Engineer: How can an antibody grip a surface where oily side chains sit among acids and arginines? That is the problem on this HicA family toxin, from a Mesorhizobium type II toxin-antitoxin system.

The target: MKAAHRQTLDKIFANPVSASIKWRDVETLLVALGARVSEGRGSRVRFTLNGITLRVHRPHPSPDTKAYVVREIRTFLIDSGVEL

The starting Fv: VH: QVQLTESGPGLVAPSQSLSITCTVSGFPLASSVIHWVRQPPGKGLEWLVVIIADYPPEYNSALKSRLSISKDNSKSQVFLKMNSLQTDDTAMYYCAREGTNIYWGQGTTLTVSS VL: DIELTQSPATLSVTPGDSVSLSCRASQSIDDRLHWYQQKSHESPRLLIKYASTRLSGIPSRFSGSGSGTDFTLSINSVETEDFGMYFCQQVFTVAWTFGGGTKLEIK

Predicted starting complex, target first:
Amino acid sequence: MKAAHRQTLDKIFANPVSASIKWRDVETLLVALGARVSEGRGSRVRFTLNGITLRVHRPHPSPDTKAYVVREIRTFLIDSGVEL
Amino acid sequence: QVQLTESGPGLVAPSQSLSITCTVSGFPLASSVIHWVRQPPGKGLEWLVVIIADYPPEYNSALKSRLSISKDNSKSQVFLKMNSLQTDDTAMYYCAREGTNIYWGQGTTLTVSS
Amino acid sequence: DIELTQSPATLSVTPGDSVSLSCRASQSIDDRLHWYQQKSHESPRLLIKYASTRLSGIPSRFSGSGSGTDFTLSINSVETEDFGMYFCQQVFTVAWTFGGGTKLEIK
């Protein structure tokens, strides 16, 4: 795993939930882990990995990932069975 | 094949501490998600704690002051410690591995009695 | 914390009856709900994952439905081996929550 992806993963699982994770870094990590990306209407985006689906909105106008989205990403990563 | 096996002291006196071990096989512990859950006799399931790879654990807030979780990746073992035991801590204690499926151990009984 | 409320607490039925067990979440958990069967002195047995996906080896008389806050486990034509406890579990958060259970017992 690339150092940048490890850093993003570490931020995702940090306590308390980080408010400063850039969405681009999250999306890059999920793609690097093998997730398929599907665009929806407006800001909607879907990730599919190992039969598990994450449906979220890209943040706008802030580039930062909202805390509740970070929590959803945590369970998505756990449910998809990727090696953490 | 994924396996989890709990082992513990069986019987412990009130005010003492519990240490229970979950020994795992069939998957790499270091990158895995392991939960502890307990079930008092005749009652429902109570979630205790999760350890997520080498990240900080998350504890049941009502029990956090008495619980700690740790692991030894080289031995494929996860450890649950609970302090200040009382009789209502008597339960079956399970470890479980979370992923696309959830695999449970068979559990180990703890009785807290004088 | 996410709470799960199971109802009814007890179902008394005759083999051959069809039943529905309810699990209601205090907030939306999408499809992140699992169903377990637990017989006396056994570990929980995962029946249905993600609201509706039956695990391999689980009889087709078991089915799950629902999303959001309201979930149902259905057993079509109950068999004697089905009597026991049934629990729901949310996996929407890393901290799990379990329902209080429904006891399925012979009438």
């Amino acid at each position: 795993m690339k150092a940048a992806h490890r850093q993003t993963l570490d931020k995702i699982f940090a306590n308390p939930v980080s408010a400063s994770i850039k969405w681009r870094d999250v999306e890059t990590l999920l793609v690097a882990l093998g997730a398929r990306v599907s665009e929806g209407r407006g800001s909607r985006v879907r990730f599919t990995l190992n039969g598990i689906t994450l449906r979220v909105h890209r943040p706008h106008p802030s580039p930062d990932t909202k805390a509740y989205v970070v929590r959803e990403i945590r369970t998505f990563l756990i449910d998809s069975g990727v090696e953490l | 094949q994924v396996q989890l096996t709990e082992s513990g002291p069986g019987l412990v006196a009130p005010s003492q501490s519990l240490s229970i071990t979950c020994t795992v096989s069939g998957f790499p512990l270091a990158s895995s998600v392991i939960h502890w859950v307990r079930q008092p006799p005749g009652k429902g399931l109570e979630w205790l704690v999760v350890i997520i790879a080498d990240y900080p654990p998350e504890y049941n807030s009502a029990l956090k002051s008495r619980l700690s979780i740790s692991k030894d990746n080289s031995k494929s073992q996860v450890f649950l410690k609970m302090n200040s035991l009382q009789t209502d801590d008597t339960a079956m204690y399970y470890c479980a591995r979370e992923g696309t499926n959830i695999y449970w151990g068979q559990g180990t009984t703890l009785t807290v009695s004088s | 914390d996410i709470e799960l409320t199971q109802s009814p607490a007890t179902l008394s039925v005759t083999p051959g009856d069809s039943v529905s067990l309810s699990c209601r979440a205090s907030q939306s958990i999408d499809d992140r709900l699992h169903w377990y069967q637990q017989k006396s002195h056994e570990s929980p047995r995962l029946l249905i994952k993600y609201a509706s996906t039956r695990l391999s080896g689980i009889p087709s008389r078991f089915s799950g439905s629902g999303s959001g806050t309201d979930f149902t486990l259905s057993i079509n034509s109950v068999e004697t081996e089905d009597f026991g406890m049934y629990f729901c579990q949310q996996v929407f958060t890393v901290a799990w929550t379990f329902g209080g259970g429904t006891k399925l017992e012979i009438k």

Analyst: It has to cover the oily parts while accommodating the charges. All structures and outcomes here are a model's predictions, not measurements, and real binding may differ. Antibody residues are marked heavy or light, unmarked ones are the target's, and numbering is sequential along each chain.

Engineer: What does heavy Tyr55Leu, in CDR-H2, do?

Analyst: It is predicted to bind far worse. The tyrosine hydrogen-bonds to Arg6 and Asp10 and rests against Asp10 and Phe13. With leucine, no reliable pose emerges, perhaps because it offers neither a ring nor a hydroxyl.

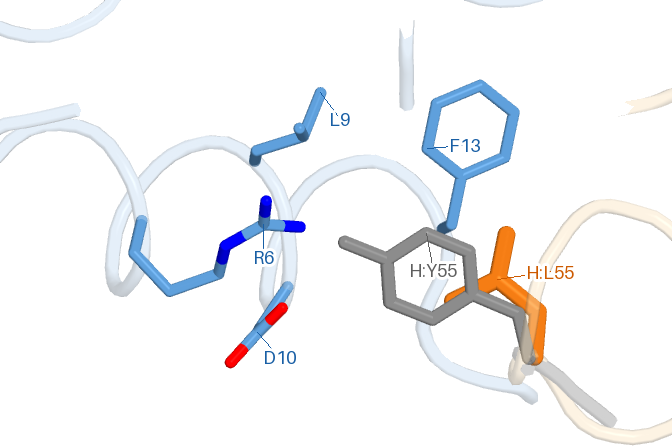
Heavy Tyr55Leu overlaid on the earlier pose near Arg6, Asp10 and Phe13, with the old side chain gray, the new one orange and the target blue. These views use one predicted model apiece and draw its polar contacts as dashes; the text follows the consensus of the predictions, so the two can differ.

Engineer: And heavy Ile52Glu, in the same loop?

Analyst: The edit is computed to be highly unfavorable. Isoleucine lies against Phe13 and Ile78, whereas the variant cannot be placed with confidence. Burying a charge on that oily patch is probably costly.

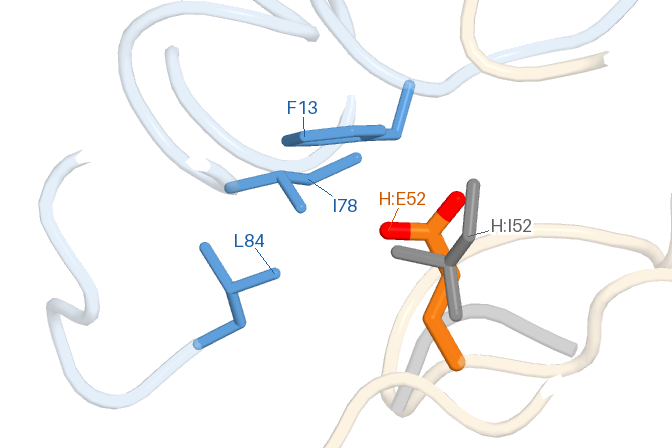
Heavy Ile52Glu overlaid on the earlier pose near Phe13 and Ile78.

Engineer: What about light Arg32Asn, in CDR-L1?

Analyst: It is predicted to destabilize the complex severely. Arginine reaches the Thr53 backbone with a hydrogen bond and forms a salt bridge with Asp79. Short, neutral asparagine likely cannot substitute, and the pose becomes uncertain.

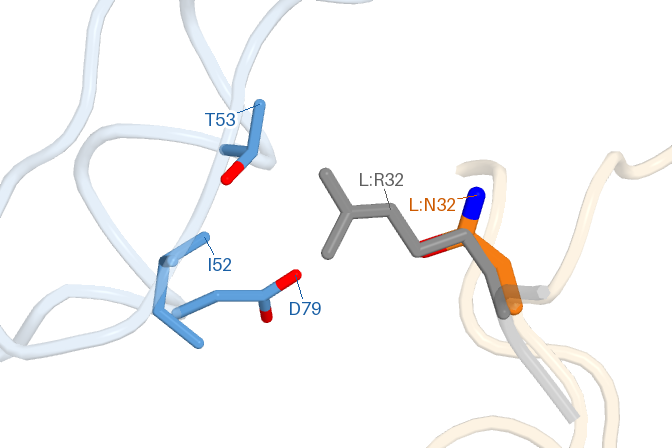
Light Arg32Asn overlaid on the earlier pose near Thr53 and Asp79.

Engineer: How do heavy Ser31Asn, in CDR-H1, and heavy Ile52Tyr fare together?

Analyst: Predicted binding is much worse, with no dependable pose. The serine sits against Glu83 and Leu84. Tyrosine might crowd the isoleucine's place by Phe13 and Ile78, but either edit could be responsible.

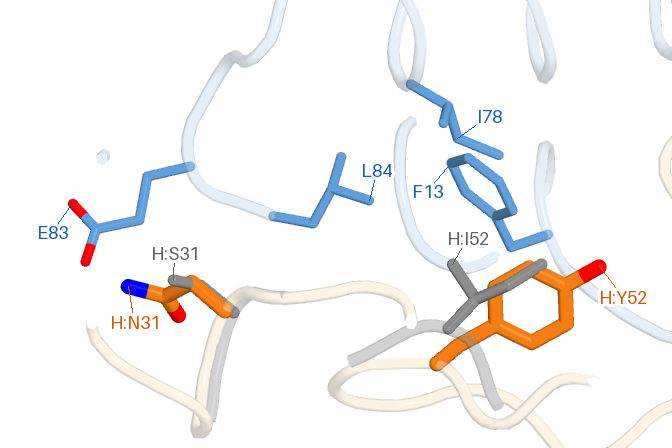
Heavy Ser31Asn and Ile52Tyr overlaid on the earlier pose near Phe13, Ile78, Glu83 and Leu84.

Engineer: Take heavy Thr100Leu with light Val91Asn, in the CDR3 loops.

Analyst: This design is predicted to bind better, and becomes the best design so far. Leucine keeps threonine's contact with Ser80. Valine only grazes Thr75 and Asp79, while asparagine hydrogen-bonds to Asp79. A donor suits that acid, though the credit cannot be divided.

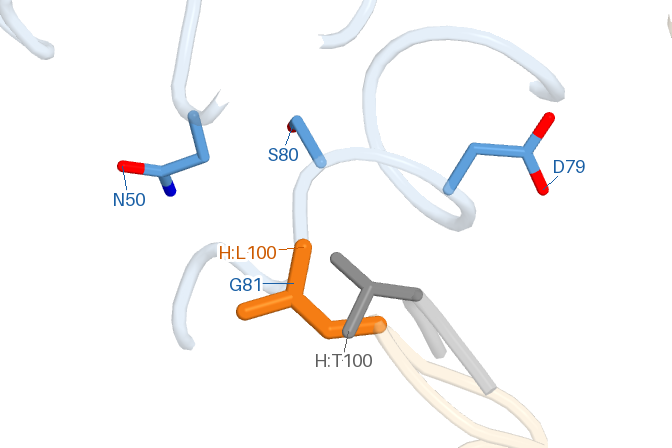
Heavy Thr100Leu near Asn50, Ser80 and Gly81.

Engineer: Building on that, light Thr93Asp in CDR-L3?

Analyst: It is computed to be favorable and carries forward. Threonine merely brushes Thr75; aspartate nestles against Arg71 in a salt bridge. That apparently outweighs the costs: light Arg32 loses its bonds to Thr53 and Asp79, heavy Ile52 leaves Ile78, and light Asp30 nears the like-charged Glu72.

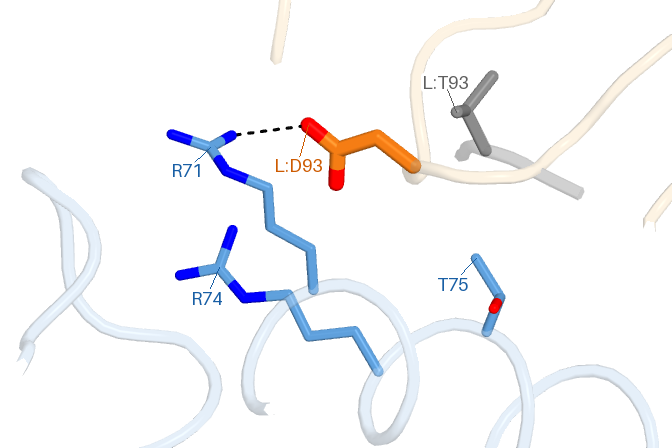
Light Thr93Asp near Arg71, Arg74 and Thr75.

Engineer: What of heavy Tyr55Met with the framework edit light Lys49Met?

Analyst: The pair is predicted to destabilize the complex greatly, leaving no trustworthy pose. Methionine cannot reproduce tyrosine's hydrogen bonds, and the lysine that leans on Asp79 is gone too, so both may contribute.

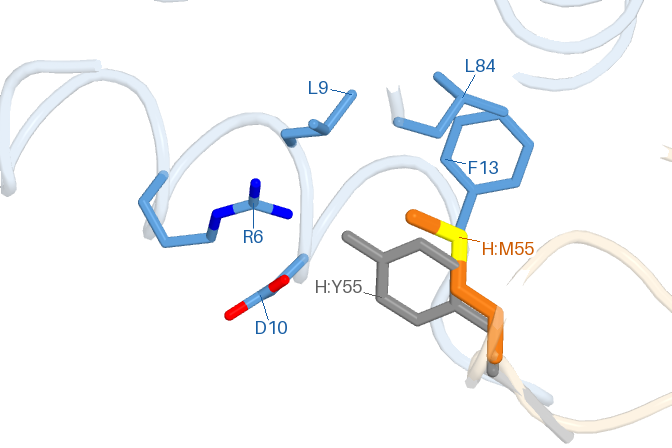
Heavy Tyr55Met near Arg6, Asp10 and Phe13.

Engineer: And heavy Tyr55Thr alone?

Analyst: It is predicted to bind far worse than the best design so far, and its placement is uncertain. Threonine has a hydroxyl, but presumably lacks the reach for Arg6 and Asp10 and the surface to cover Phe13.

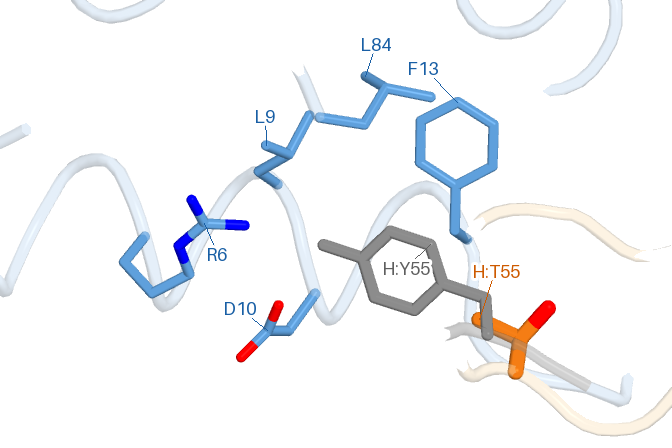
Heavy Tyr55Thr overlaid on the earlier pose near Arg6, Asp10 and Phe13.

Engineer: Does heavy Ser31Arg change anything?

Analyst: It is computed to be about neutral, so serine stays. Arginine keeps the Leu84 contact but gives up Glu83, forming no salt bridge despite the opposite charge. Heavy Ala53 also slips off Leu84.

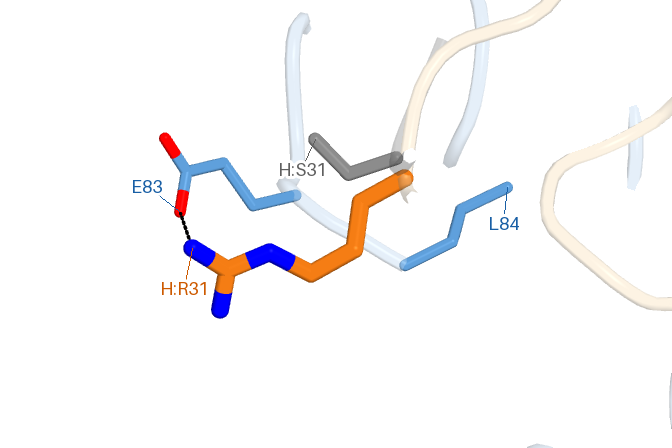
Heavy Ser31Arg near Glu83 and Leu84.

Engineer: Nearby in CDR-H1, heavy Val33Pro?

Analyst: That is computed to be strongly unfavorable. Valine touches Ile78, while proline holds no lasting contact. Heavy Ser31 also loses Leu84, and heavy Tyr55 its bond to Arg6, suggesting that proline's constrained backbone shifts the surrounding loops.

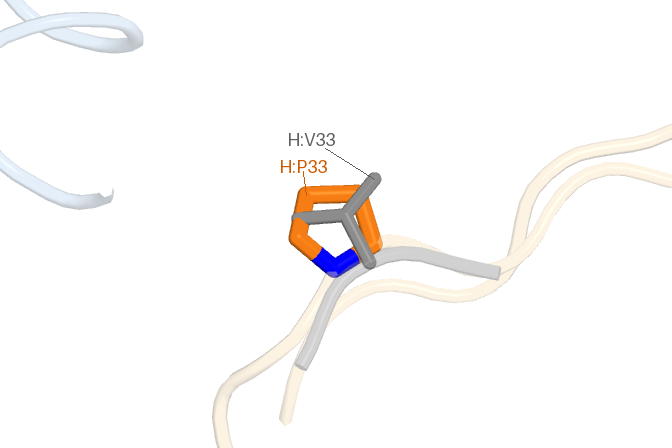
Heavy Val33Pro, with the old binder overlaid on the new pose and no target residue near enough to draw.

Engineer: How about heavy Tyr55Ser with light Asp31Tyr, in CDR-L1?

Analyst: Predicted binding drops sharply, and no convincing pose remains. The design removes both the tyrosine by Arg6, Asp10 and Phe13 and the aspartate that forms a salt bridge with Arg55. Their effects cannot be separated.

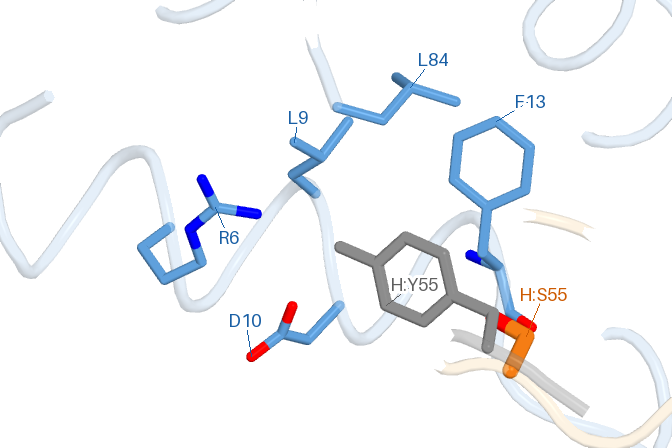
Heavy Tyr55Ser overlaid on the earlier pose near Arg6, Asp10 and Phe13.

Engineer: And heavy Pro28Leu, in CDR-H1, with heavy Tyr55Asn?

Analyst: Together they are predicted to bind much worse. Leucine, like proline, only skims Glu83. Asparagine still meets Phe13 but lacks the bonds to Arg6 and Asp10, and heavy Ser31 loses Leu84. The earlier designs make the missing tyrosine the likelier cause.

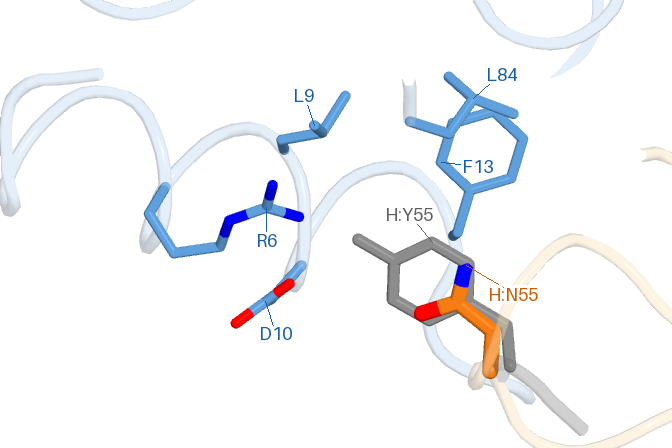
Heavy Tyr55Asn near Arg6, Asp10 and Phe13.

Engineer: What happens with light Asp93Gly?

Analyst: The complex is predicted to be greatly destabilized. The Arg71 salt bridge gives way to a backbone hydrogen bond with Thr75, and heavy Ser31 leaves Leu84. Heavy Glu58 pairs with Arg74, apparently without compensating. Glycine may also loosen the loop.

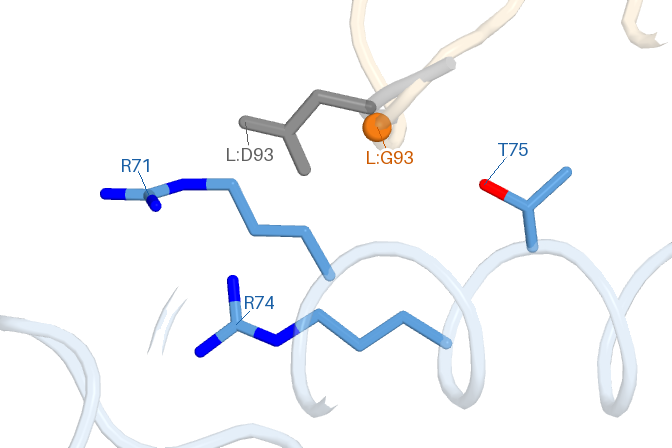
Light Asp93Gly near Arg71, Arg74 and Thr75.

Engineer: In CDR-H3, heavy Glu98Arg?

Analyst: It is predicted to stabilize the complex, giving a new best design so far. Both side chains lie against Ile78, but glutamate puts a like charge beside Asp79, whereas arginine forms a salt bridge. Turning repulsion into attraction is the likely benefit. Heavy Glu58 also pairs with Arg71 and Arg74, heavy Leu100 reaches Gly81, and light Asp30 clears Glu72, although light Tyr50 lets go of Asp79.

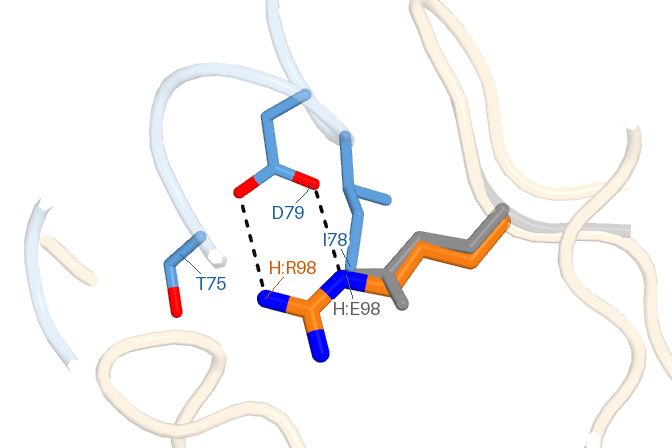
Heavy Glu98Arg near Ile78 and Asp79.

Engineer: From there, heavy Leu100Val?

Analyst: Predicted binding is essentially unchanged, and leucine stays. It covers Asn50, Ser80 and Gly81, while the smaller valine only brushes Ile78 through Gly81. A new backbone hydrogen bond from heavy Pro57 to Asn15 may compensate, or close packing may matter little here.

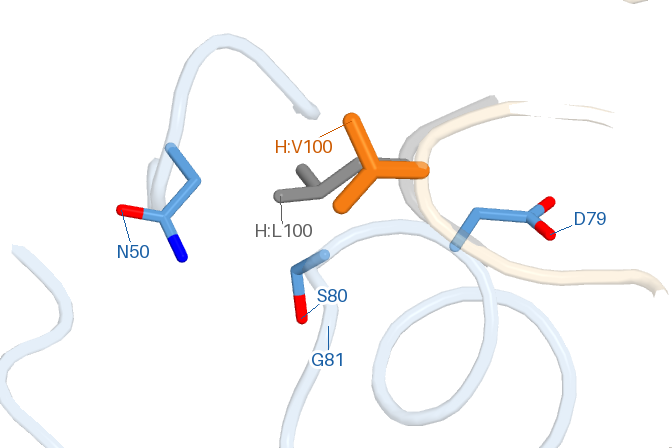
Heavy Leu100Val near Asn50, Ser80 and Gly81.

Engineer: What does heavy Ala53Arg do in CDR-H2?

Analyst: It is computed to be unfavorable. Arginine keeps alanine's contact with Leu84 and hydrogen-bonds to its backbone, but brings positive charge close to Arg6. Heavy Tyr55 loses its Arg6 bond and heavy Leu100 leaves Gly81, though heavy Ile52 regains Ile78. Repulsion plausibly outweighs the gains.

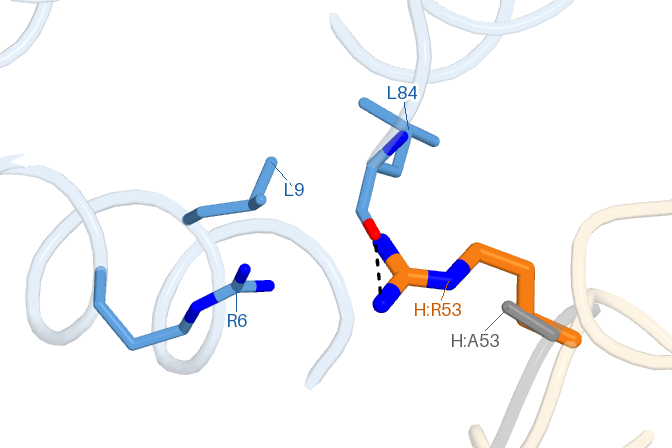
Heavy Ala53Arg near Arg6 and Leu84.

Engineer: And light Tyr50Arg, in CDR-L2?

Analyst: It is predicted to bind about equally well, so tyrosine remains. Either side chain rests on the target's Ile52, suggesting that arginine's aliphatic stem can stand in for the ring.

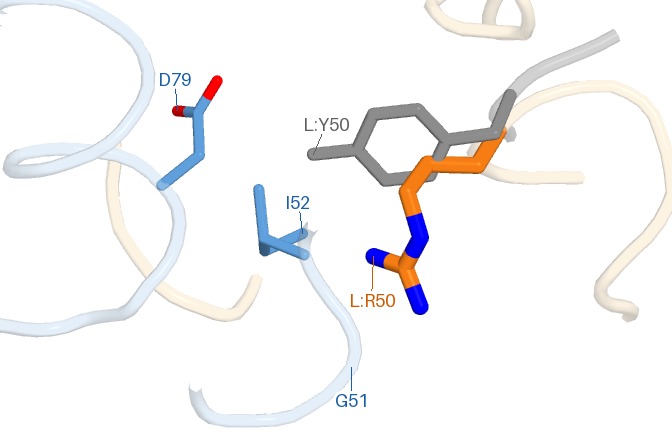
Light Tyr50Arg near the target's Ile52 and Asp79.

Engineer: Which design is best overall?

Analyst: The one carrying heavy Glu98Arg and Thr100Leu with light Val91Asn and Thr93Asp. It is predicted to bind far better than the start, with a confidently modelled interface.

Its sequence: VH: QVQLTESGPGLVAPSQSLSITCTVSGFPLASSVIHWVRQPPGKGLEWLVVIIADYPPEYNSALKSRLSISKDNSKSQVFLKMNSLQTDDTAMYYCARRGLNIYWGQGTTLTVSS VL: DIELTQSPATLSVTPGDSVSLSCRASQSIDDRLHWYQQKSHESPRLLIKYASTRLSGIPSRFSGSGSGTDFTLSINSVETEDFGMYFCQQNFDVAWTFGGGTKLEIK

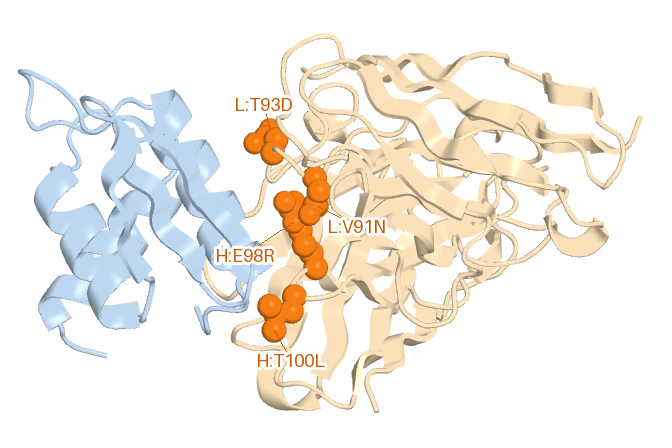
The final complex, with the target pale blue, the binder pale orange and side chains that differ from the start as orange spheres.

Engineer: So what does this target want from a binder?

Analyst: The predictions favor heavy Tyr55, whose ring and hydroxyl span Arg6, Leu9, Asp10 and Phe13, along with aliphatic heavy Ile52 on Phe13 and heavy Val33 on Ile78. Around these, they favor complementary polar groups: heavy Arg98 and probably light Asn91 at Asp79, light Asp93 at Arg71, and heavy Glu58 at Arg71 and Arg74. Light Arg32 is worth keeping, and reaches the Thr53 backbone again in the final design. Heavy positions 31 and 100 and light position 50 appear more tolerant.

They disfavor replacing heavy Tyr55 with smaller or nonaromatic residues, an acid on the oily patch or beside Asp79, positive charge next to Arg6, proline at heavy 33 and glycine at light 93.